Designing an antibody against an ABM domain-containing protein

The binder covers a helical stretch of this bacterial ABM domain-containing protein, along with the neighbouring strands and loops. The surface mixes hydrophobic side chains with charged ones.

Target: MSKVILKGYIIASDFDLAAVKKELAIHILLTRQEEGCLVFEVSQDKKNMNRFNVYEEFTSQEAFNAHQQRLTNTEWGKISSQLKKYYKISDNN

Starting antibody Fv: VH: QVQLVQSGAEVKKPGSSVKVSCKAFGGDFFDFEISWVRQAPGQGLEWMGRILPFVDYANYAQKFQGRVTLIADKSTNTAYMELSSLRSEDTAVYYCAGHDLISSSNELGIWGQGTMVTVSS VL: DIQMTQSPSSLSASVGDRVTITCRASQGKSRPFAWYQQKPEKAPKSLIYAAKKLQSGVPSRFSGSGSGTDFTLTISSLQPEDFATYYCQQDYRNSPTFGGGTKVEIK

Predicted structure:
């Protein structure tokens, strides 16, 4: 099975920053507990405090789909649906 | 720049409890993950658990589940580790260590100086 | 839990030597991988995070590499201040484990 890689970033407004940081921390913790999650890295950009850089690796498309499905039932899923997101997804490192 | 300062050494009897403090200076640790790691004399490092103060969440190594409690007090910028039902094999130096969770990866970047806990009859 | 087998348990080397320390994970599950340096009676110090990224203030003679199950810390030219014990750490599924440590002694 091919590894799935997601790279990109999220933009949060000044009004959303506190909520994004809180819910993103919970999301990171829960995602890293998922069976097929190999890497889940998020960092707040040092030059733009409204930007959160994301790098993810999952063992398979099935694991990535399960992860995406879990999101829909979380507070992170609700908050992030309103944010501007710029992702590139590939199936090879 | 954040510093972590721990409480002083303690001598305890078997069956008692110990509570070690870890106070942050030079910054707010509200956004930090605080881990606790111990080291028995002449031995390696052993992870005990972590607490995320800003979401009031803690998780523990299975070995310590039920005996360790992690606490964060936002008003004093201090984390605590309480270990109960002490035994002689709990004699170790106990470290707190922290990092900003959203700065990437799970590495432990800032360490306290350590607290020696000696359990003897 | 992922077990970390660190080797060698100790080594002796001269100033200027290239030193290599390895860790092998029982499963090739995670990329988050860290290296720590600990001097006698001192707290550990973070050297490397995310397998190969140097912590701030760490000399460039330190480097990390590896993937899957096999990870390496390299000191390209050993210095007197590098006398210490080195530990690897993985953190798969929020369950960190450390290697047993490698004591580096300078001849």
């Amino acid at each position: 099975m091919s590894k799935v890689i997601l790279k990109g970033y999220i933009i949060a407004s000044d009004f959303d920053l506190a909520a994004v940081k809180k819910e993103l921390a919970i999301h990171i913790l829960l995602t890293r507990q998922e069976e097929g999650c190999l890497v889940f890295e998020v960092s707040q950009d040092k030059k733009n405090m409204n930007r959160f850089n994301v790098y993810e690796e999952f063992t398979s498309q099935e694991a990535f789909n399960a992860h995406q499905q879990r999101l829909t039932n979380t507070e992170w899923g609700k908050i992030s649906s309103q944010l501007k997101k710029y992702y590139k997804i590939s199936d090879n490192n | 720049q954040v510093q972590l300062v721990q409480s002083g050494a303690e001598v305890k009897k078997p069956g008692s409890s110990v509570k070690v403090s870890c106070k942050a200076f030079g910054g707010d640790f509200f956004d930090f993950e605080i881990s606790w790691v111990r080291q028995a004399p002449g031995q390696g490092l052993e992870w005990m658990g972590r607490i995320l103060p800003f979401v009031d969440y803690a998780n523990y190594a299975q070995k310590f589940q039920g005996r360790v409690t992690l606490i964060a007090d936002k008003s004093t910028n201090t984390a605590y580790m309480e270990l109960s039902s002490l035994r002689s094999e709990d004699t170790a130096v106990y470290y707190c260590a922290g990092h900003d969770l959203i700065s990437s990866s799970n590495e432990l970047g800032i360490w306290g100086q350590g607290t020696m806990v000696t359990v003897s009859s | 839990d992922i077990q970390m087998t660190q080797s060698p348990s100790s080594l002796s080397a001269s100033v200027g030597d290239r030193v290599t320390i390895t860790c092998r994970a029982s499963q090739g599950k995670s990329r988050p991988f860290a290296w720590y340096q600990q001097k006698p009676e001192k707290a550990p110090k973070s050297l490397i995070y995310a397998a190969k990224k140097l912590q701030s203030g760490v000399p460039s003679r330190f480097s990390g590499s590896g993937s899957g199950t096999d990870f390496t810390l390299t000191i390209s030219s050993l210095q007197p201040e590098d006398f210490a014990t080195y530990y690897c750490q993985q953190d798969y599924r929020n369950s960190p484990t450390f290697g047993g440590g490698t004591k580096v002694e300078i001849k």

H: and L: mark heavy- and light-chain residues, numbered sequentially along each chain; unprefixed residues are the target's. All structures and outcomes are computed, and none has been checked by experiment.

Q: H:Asn106 has no steady target contact. Swapping H:asparagine 106 to isoleucine leaves predicted binding about equal to the start's. True or false?

A: True. Isoleucine finds no steady partner either, which probably explains the indifference. The start remains the best design so far.

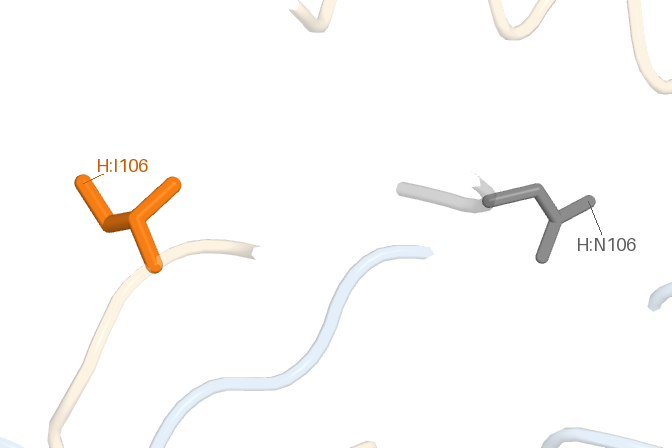
H:asparagine 106 to isoleucine, with no target residue close enough to draw; close-ups show old side chains gray, new ones orange and target residues blue. In every panel, a dashed line is a polar contact in that particular model; the text goes by what most predictions agree on, which may be fewer bonds.

Q: H:Ser104 grazes Val42 and Ser43. Is H:serine 104 to asparagine predicted to mature affinity?

A: No, predicted affinity stays flat. Asparagine rests against Lys46, apparently too modest a contact to matter, and is not kept.

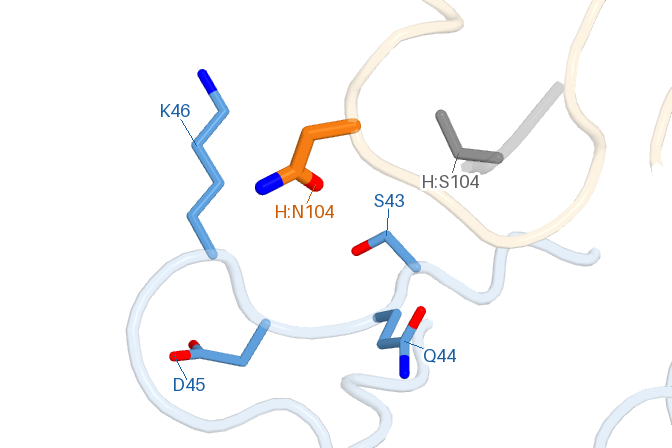
H:serine 104 to asparagine, with Ser43, Gln44, Asp45 and Lys46.

Q: L:Tyr92 lightly brushes Glu35 and Cys37. Do L:tyrosine 92 to phenylalanine and H:serine 104 to glycine together make the modelled binder less sticky?

A: Yes, it is predicted to be less sticky, and both swaps are dropped. The model cannot place it reliably. Glycine may loosen the heavy chain's third binding loop, but neither swap is isolated.

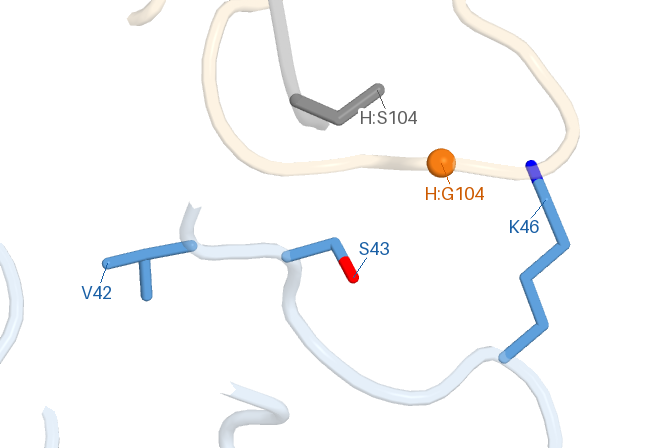
H:serine 104 to glycine, laid onto the earlier pose, with Val42, Ser43 and Lys46.

Q: H:Asp31 forms a salt bridge with Lys21, and L:Lys29 with Glu35. Combining H:aspartate 31 to glutamate with L:lysine 29 to glycine leaves predicted binding about equal. True or false?

A: True, and neither is kept. Glutamate preserves the charge and the Lys21 bridge, while glycine gives up Glu35 and only skims Leu38. The L:Lys29 bridge therefore looks dispensable, at least in this pairing.

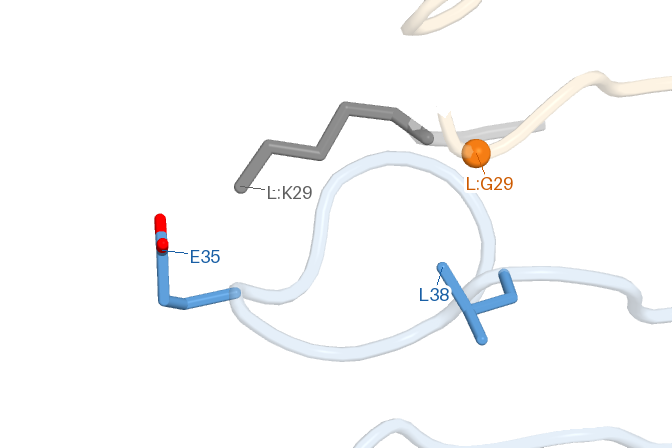
L:lysine 29 to glycine, with Glu35 and Leu38.

Q: Would H:serine 104 to alanine, at that light contact with Val42 and Ser43, count as affinity-maturing in the model?

A: No, computed affinity holds level, so serine stays. Alanine just reaches Gln44, Asp45 and Lys46, suggesting that the serine hydroxyl contributes little.

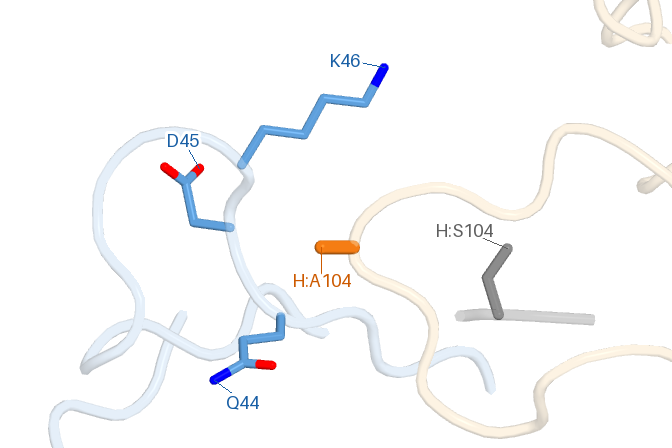
H:serine 104 to alanine, with Gln44, Asp45 and Lys46.

Q: H:Ile102 packs against Lys21, Val42, Ser43 and Phe52, with backbone hydrogen bonds to Ser43 and Gln44. Does H:isoleucine 102 to phenylalanine make the modelled binder less sticky?

A: No, it is predicted to be stickier and becomes the best design so far. The ring lies against Lys21, Leu24, Ala25 and Ile28, the Gln44 backbone bond survives, and neighbouring H:Leu101 now reaches Ile28. The larger side chain probably fills the hydrophobic space between helix and strand more fully.

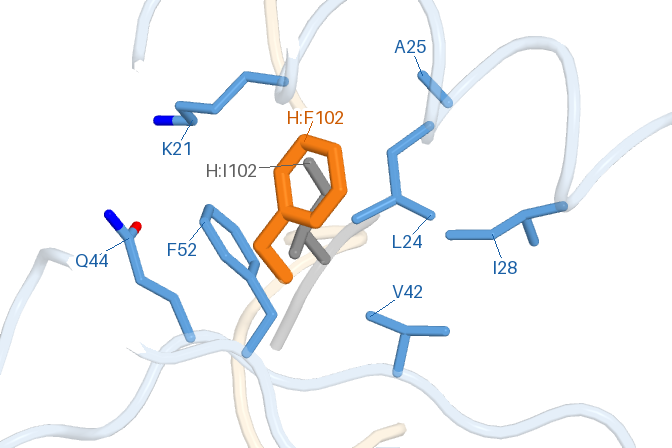
H:isoleucine 102 to phenylalanine, with Lys21, Leu24, Ala25, Ile28, Val42, Gln44 and Phe52.

Q: H:Tyr57 covers Leu29 and hydrogen-bonds to Gln33; L:Arg31 touches Val39 and pairs with Glu57. A design with H:tyrosine 57 to leucine and L:arginine 31 to tyrosine matches the best design so far in predicted binding. True or false?

A: False; it is predicted to bind worse and is set aside. Leucine retains Leu29 but cannot bond to Gln33, and the new tyrosine trades a salt bridge for contact with Leu38. L:Arg93 also loses a bridge to Glu35. Either swap could be responsible.

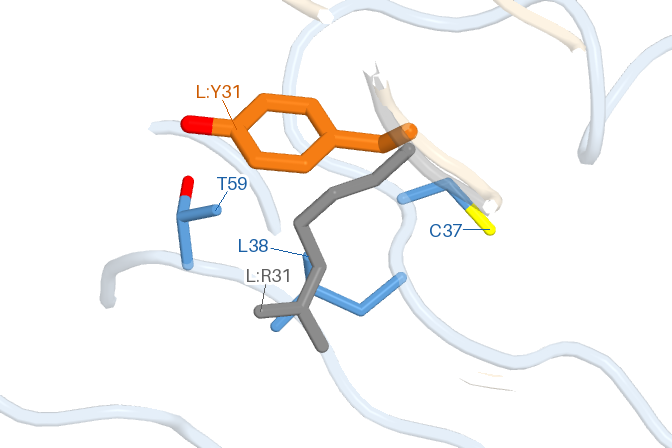
L:arginine 31 to tyrosine, with Cys37, Leu38 and Thr59.

Q: H:Val55 sits against Ile26. Is H:valine 55 to isoleucine expected to mature affinity?

A: No, predicted affinity is about the same, and valine stays. Isoleucine adds contact with Ala25, evidently too little by itself.

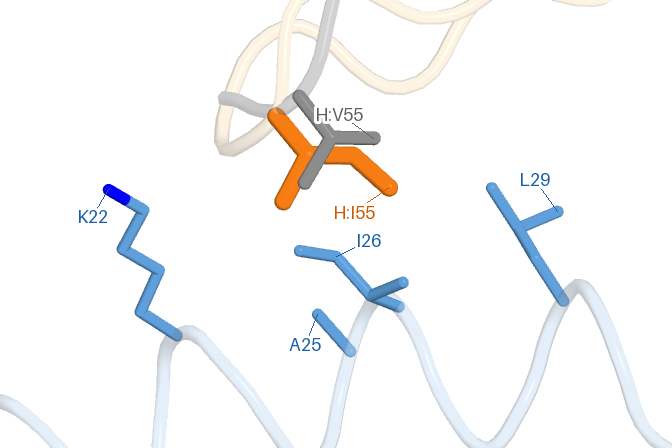
H:valine 55 to isoleucine, with Lys22, Ala25, Ile26 and Leu29.

Q: H:Tyr57 contacts Leu29 and Gln33. With H:tyrosine 57 to asparagine alone, does predicted stickiness fall?

A: Yes, sharply, so tyrosine stays. No dependable pose emerges. A short polar side chain probably cannot cover Leu29 as the aromatic ring does.

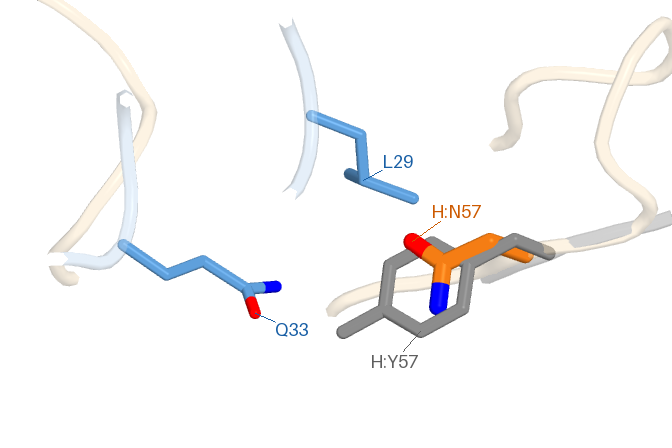
H:tyrosine 57 to asparagine, laid onto the earlier pose, with Leu29 and Gln33.

Q: L:Asn94 sits loosely by Leu29, Arg32 and Gln33. Swapping L:asparagine 94 to glutamine leaves predicted binding about equal. True or false?

A: True, and the swap is not kept. Glutamine packs against all three and makes a backbone hydrogen bond with Arg32. These added contacts do not explain the tie.

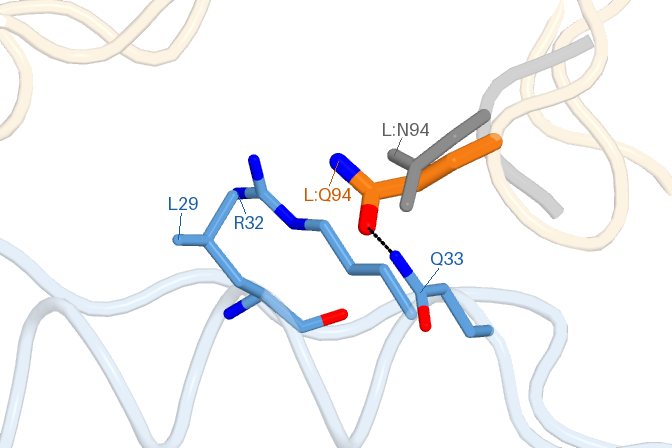
L:asparagine 94 to glutamine, with Leu29, Arg32 and Gln33.

Q: H:Leu101 leans on Ala25 and Ile28. Would H:leucine 101 to isoleucine mature modelled affinity?

A: No, the prediction is level, so leucine remains. Isoleucine holds Ile28 but loses Ala25, while H:Asn106 picks up Arg32. Either hydrophobic shape seems acceptable here.

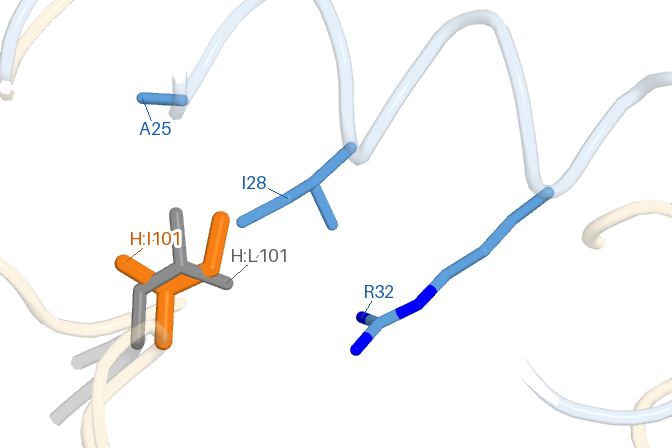
H:leucine 101 to isoleucine, with Ala25, Ile28 and Arg32.

Q: L:Arg93 forms a salt bridge with Glu35 and a hydrogen bond to the Gln33 backbone. Is the binder expected to be less sticky after L:arginine 93 to phenylalanine?

A: Yes, predicted binding weakens, and arginine stays. Phenylalanine lies against Gln33 but makes neither polar interaction, and H:Tyr57 loses its Gln33 bond. An uncharged ring likely suits this polar end of the helix poorly.

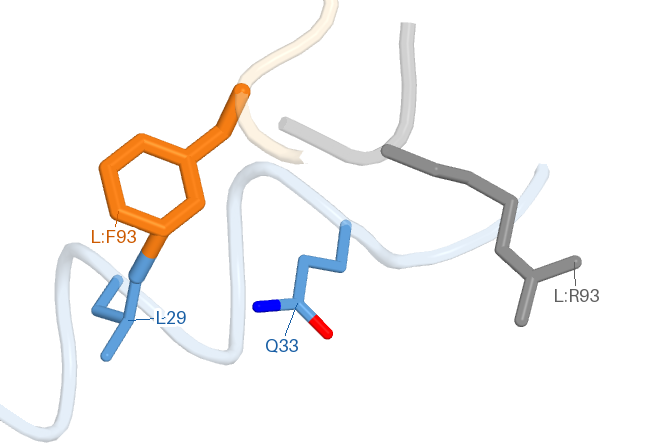
L:arginine 93 to phenylalanine, with Leu29 and Gln33.

Q: H:Phe54 rests on Ala25 and H:Val55 on Ile26. Together, H:phenylalanine 54 to isoleucine and H:valine 55 to isoleucine leave predicted binding about equal. True or false?

A: False; predicted binding is far better, making this the best design so far. H:Ile54 packs against Lys21 and Lys22, and H:Ile55 spans Lys22, Ala25 and Ile26. The pair probably fits the helix more snugly, using the lysines' hydrocarbon stems. Since H:Ile55 alone makes no difference, the gain points to H:Ile54 or the combination. H:Tyr57 loses its Gln33 bond here, so that bond seems optional.

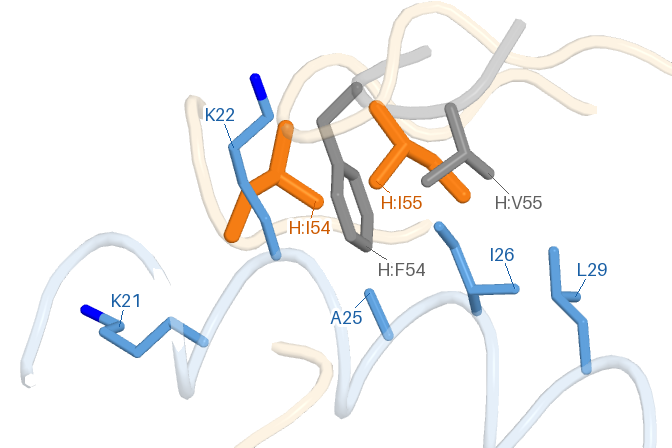
H:phenylalanine 54 to isoleucine and H:valine 55 to isoleucine, with Lys21, Lys22, Ala25, Ile26 and Leu29.

Q: H:Phe102 now nestles among Lys21, Leu24, Ile28 and Phe52, and H:Glu107 pairs with Lys46. Is H:phenylalanine 102 to tyrosine plus H:glutamate 107 to leucine predicted to mature affinity?

A: No, predicted affinity erodes, and both are dropped. Tyrosine hydrogen-bonds to the Lys21 backbone but loses Ile28 and Phe52, while leucine has no steady partner. The cost could come from a hydroxyl in a hydrophobic site, the missing salt bridge, or both.

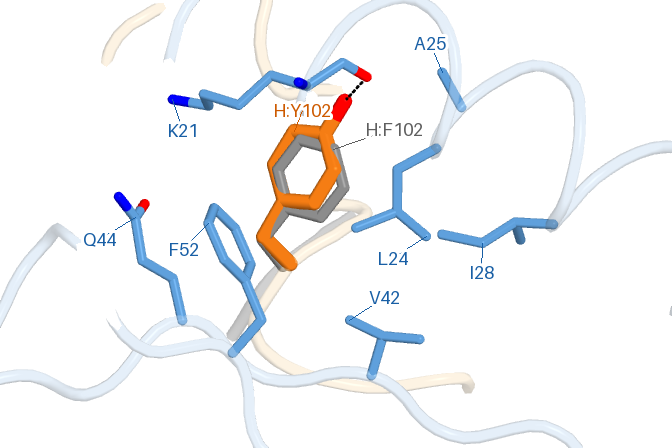
H:phenylalanine 102 to tyrosine, with Lys21, Leu24, Ala25, Ile28, Val42, Gln44 and Phe52.

Q: H:Leu52 packs against Leu29, and L:Tyr92 grazes Glu35. Do H:leucine 52 to tyrosine and L:tyrosine 92 to phenylalanine lower predicted stickiness?

A: No, the binder is predicted to be about equally sticky, and neither is kept. Each replacement repeats its predecessor's contact. Tolerance of L:Phe92 here hints that glycine caused the earlier pair's setback, though the backgrounds differ.

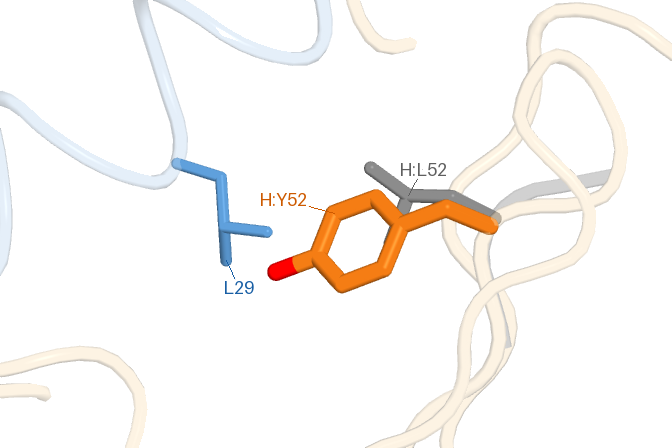
H:leucine 52 to tyrosine, with Leu29.

The best design overall carries H:Ile54, H:Ile55 and H:Phe102. It has a confidently modelled interface and is predicted to bind far better than the start.

Final antibody Fv: VH: QVQLVQSGAEVKKPGSSVKVSCKAFGGDFFDFEISWVRQAPGQGLEWMGRILPIIDYANYAQKFQGRVTLIADKSTNTAYMELSSLRSEDTAVYYCAGHDLFSSSNELGIWGQGTMVTVSS VL: DIQMTQSPSSLSASVGDRVTITCRASQGKSRPFAWYQQKPEKAPKSLIYAAKKLQSGVPSRFSGSGSGTDFTLTISSLQPEDFATYYCQQDYRNSPTFGGGTKVEIK

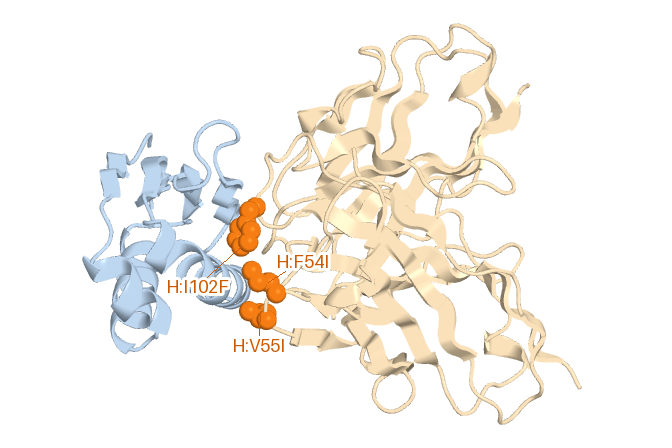
The final complex, with the target pale blue, the binder pale orange and side chains that differ from the start as orange spheres.

For this target, the predictions favor close hydrophobic packing along the helix: phenylalanine at H:102 against Leu24, Ile28 and Phe52, with its backbone bonded to Gln44; paired isoleucines at H:54 and H:55 across Lys21 to Ile26; and tyrosine at H:57 over Leu29. Around that core, the modelled binder places acidic H:Asp31, H:Glu33 and H:Glu107 opposite Lys21, Arg32 and Lys46, and the predictions prefer arginine to phenylalanine at L:93.

They argue against a small polar residue at H:57, and against three pairings: H:Gly104 with L:Phe92, H:Leu57 with L:Tyr31, and H:Tyr102 with H:Leu107. The single swaps tried at H:101, H:104, H:106 and L:94 offer no clear predicted gain, even when they add contacts.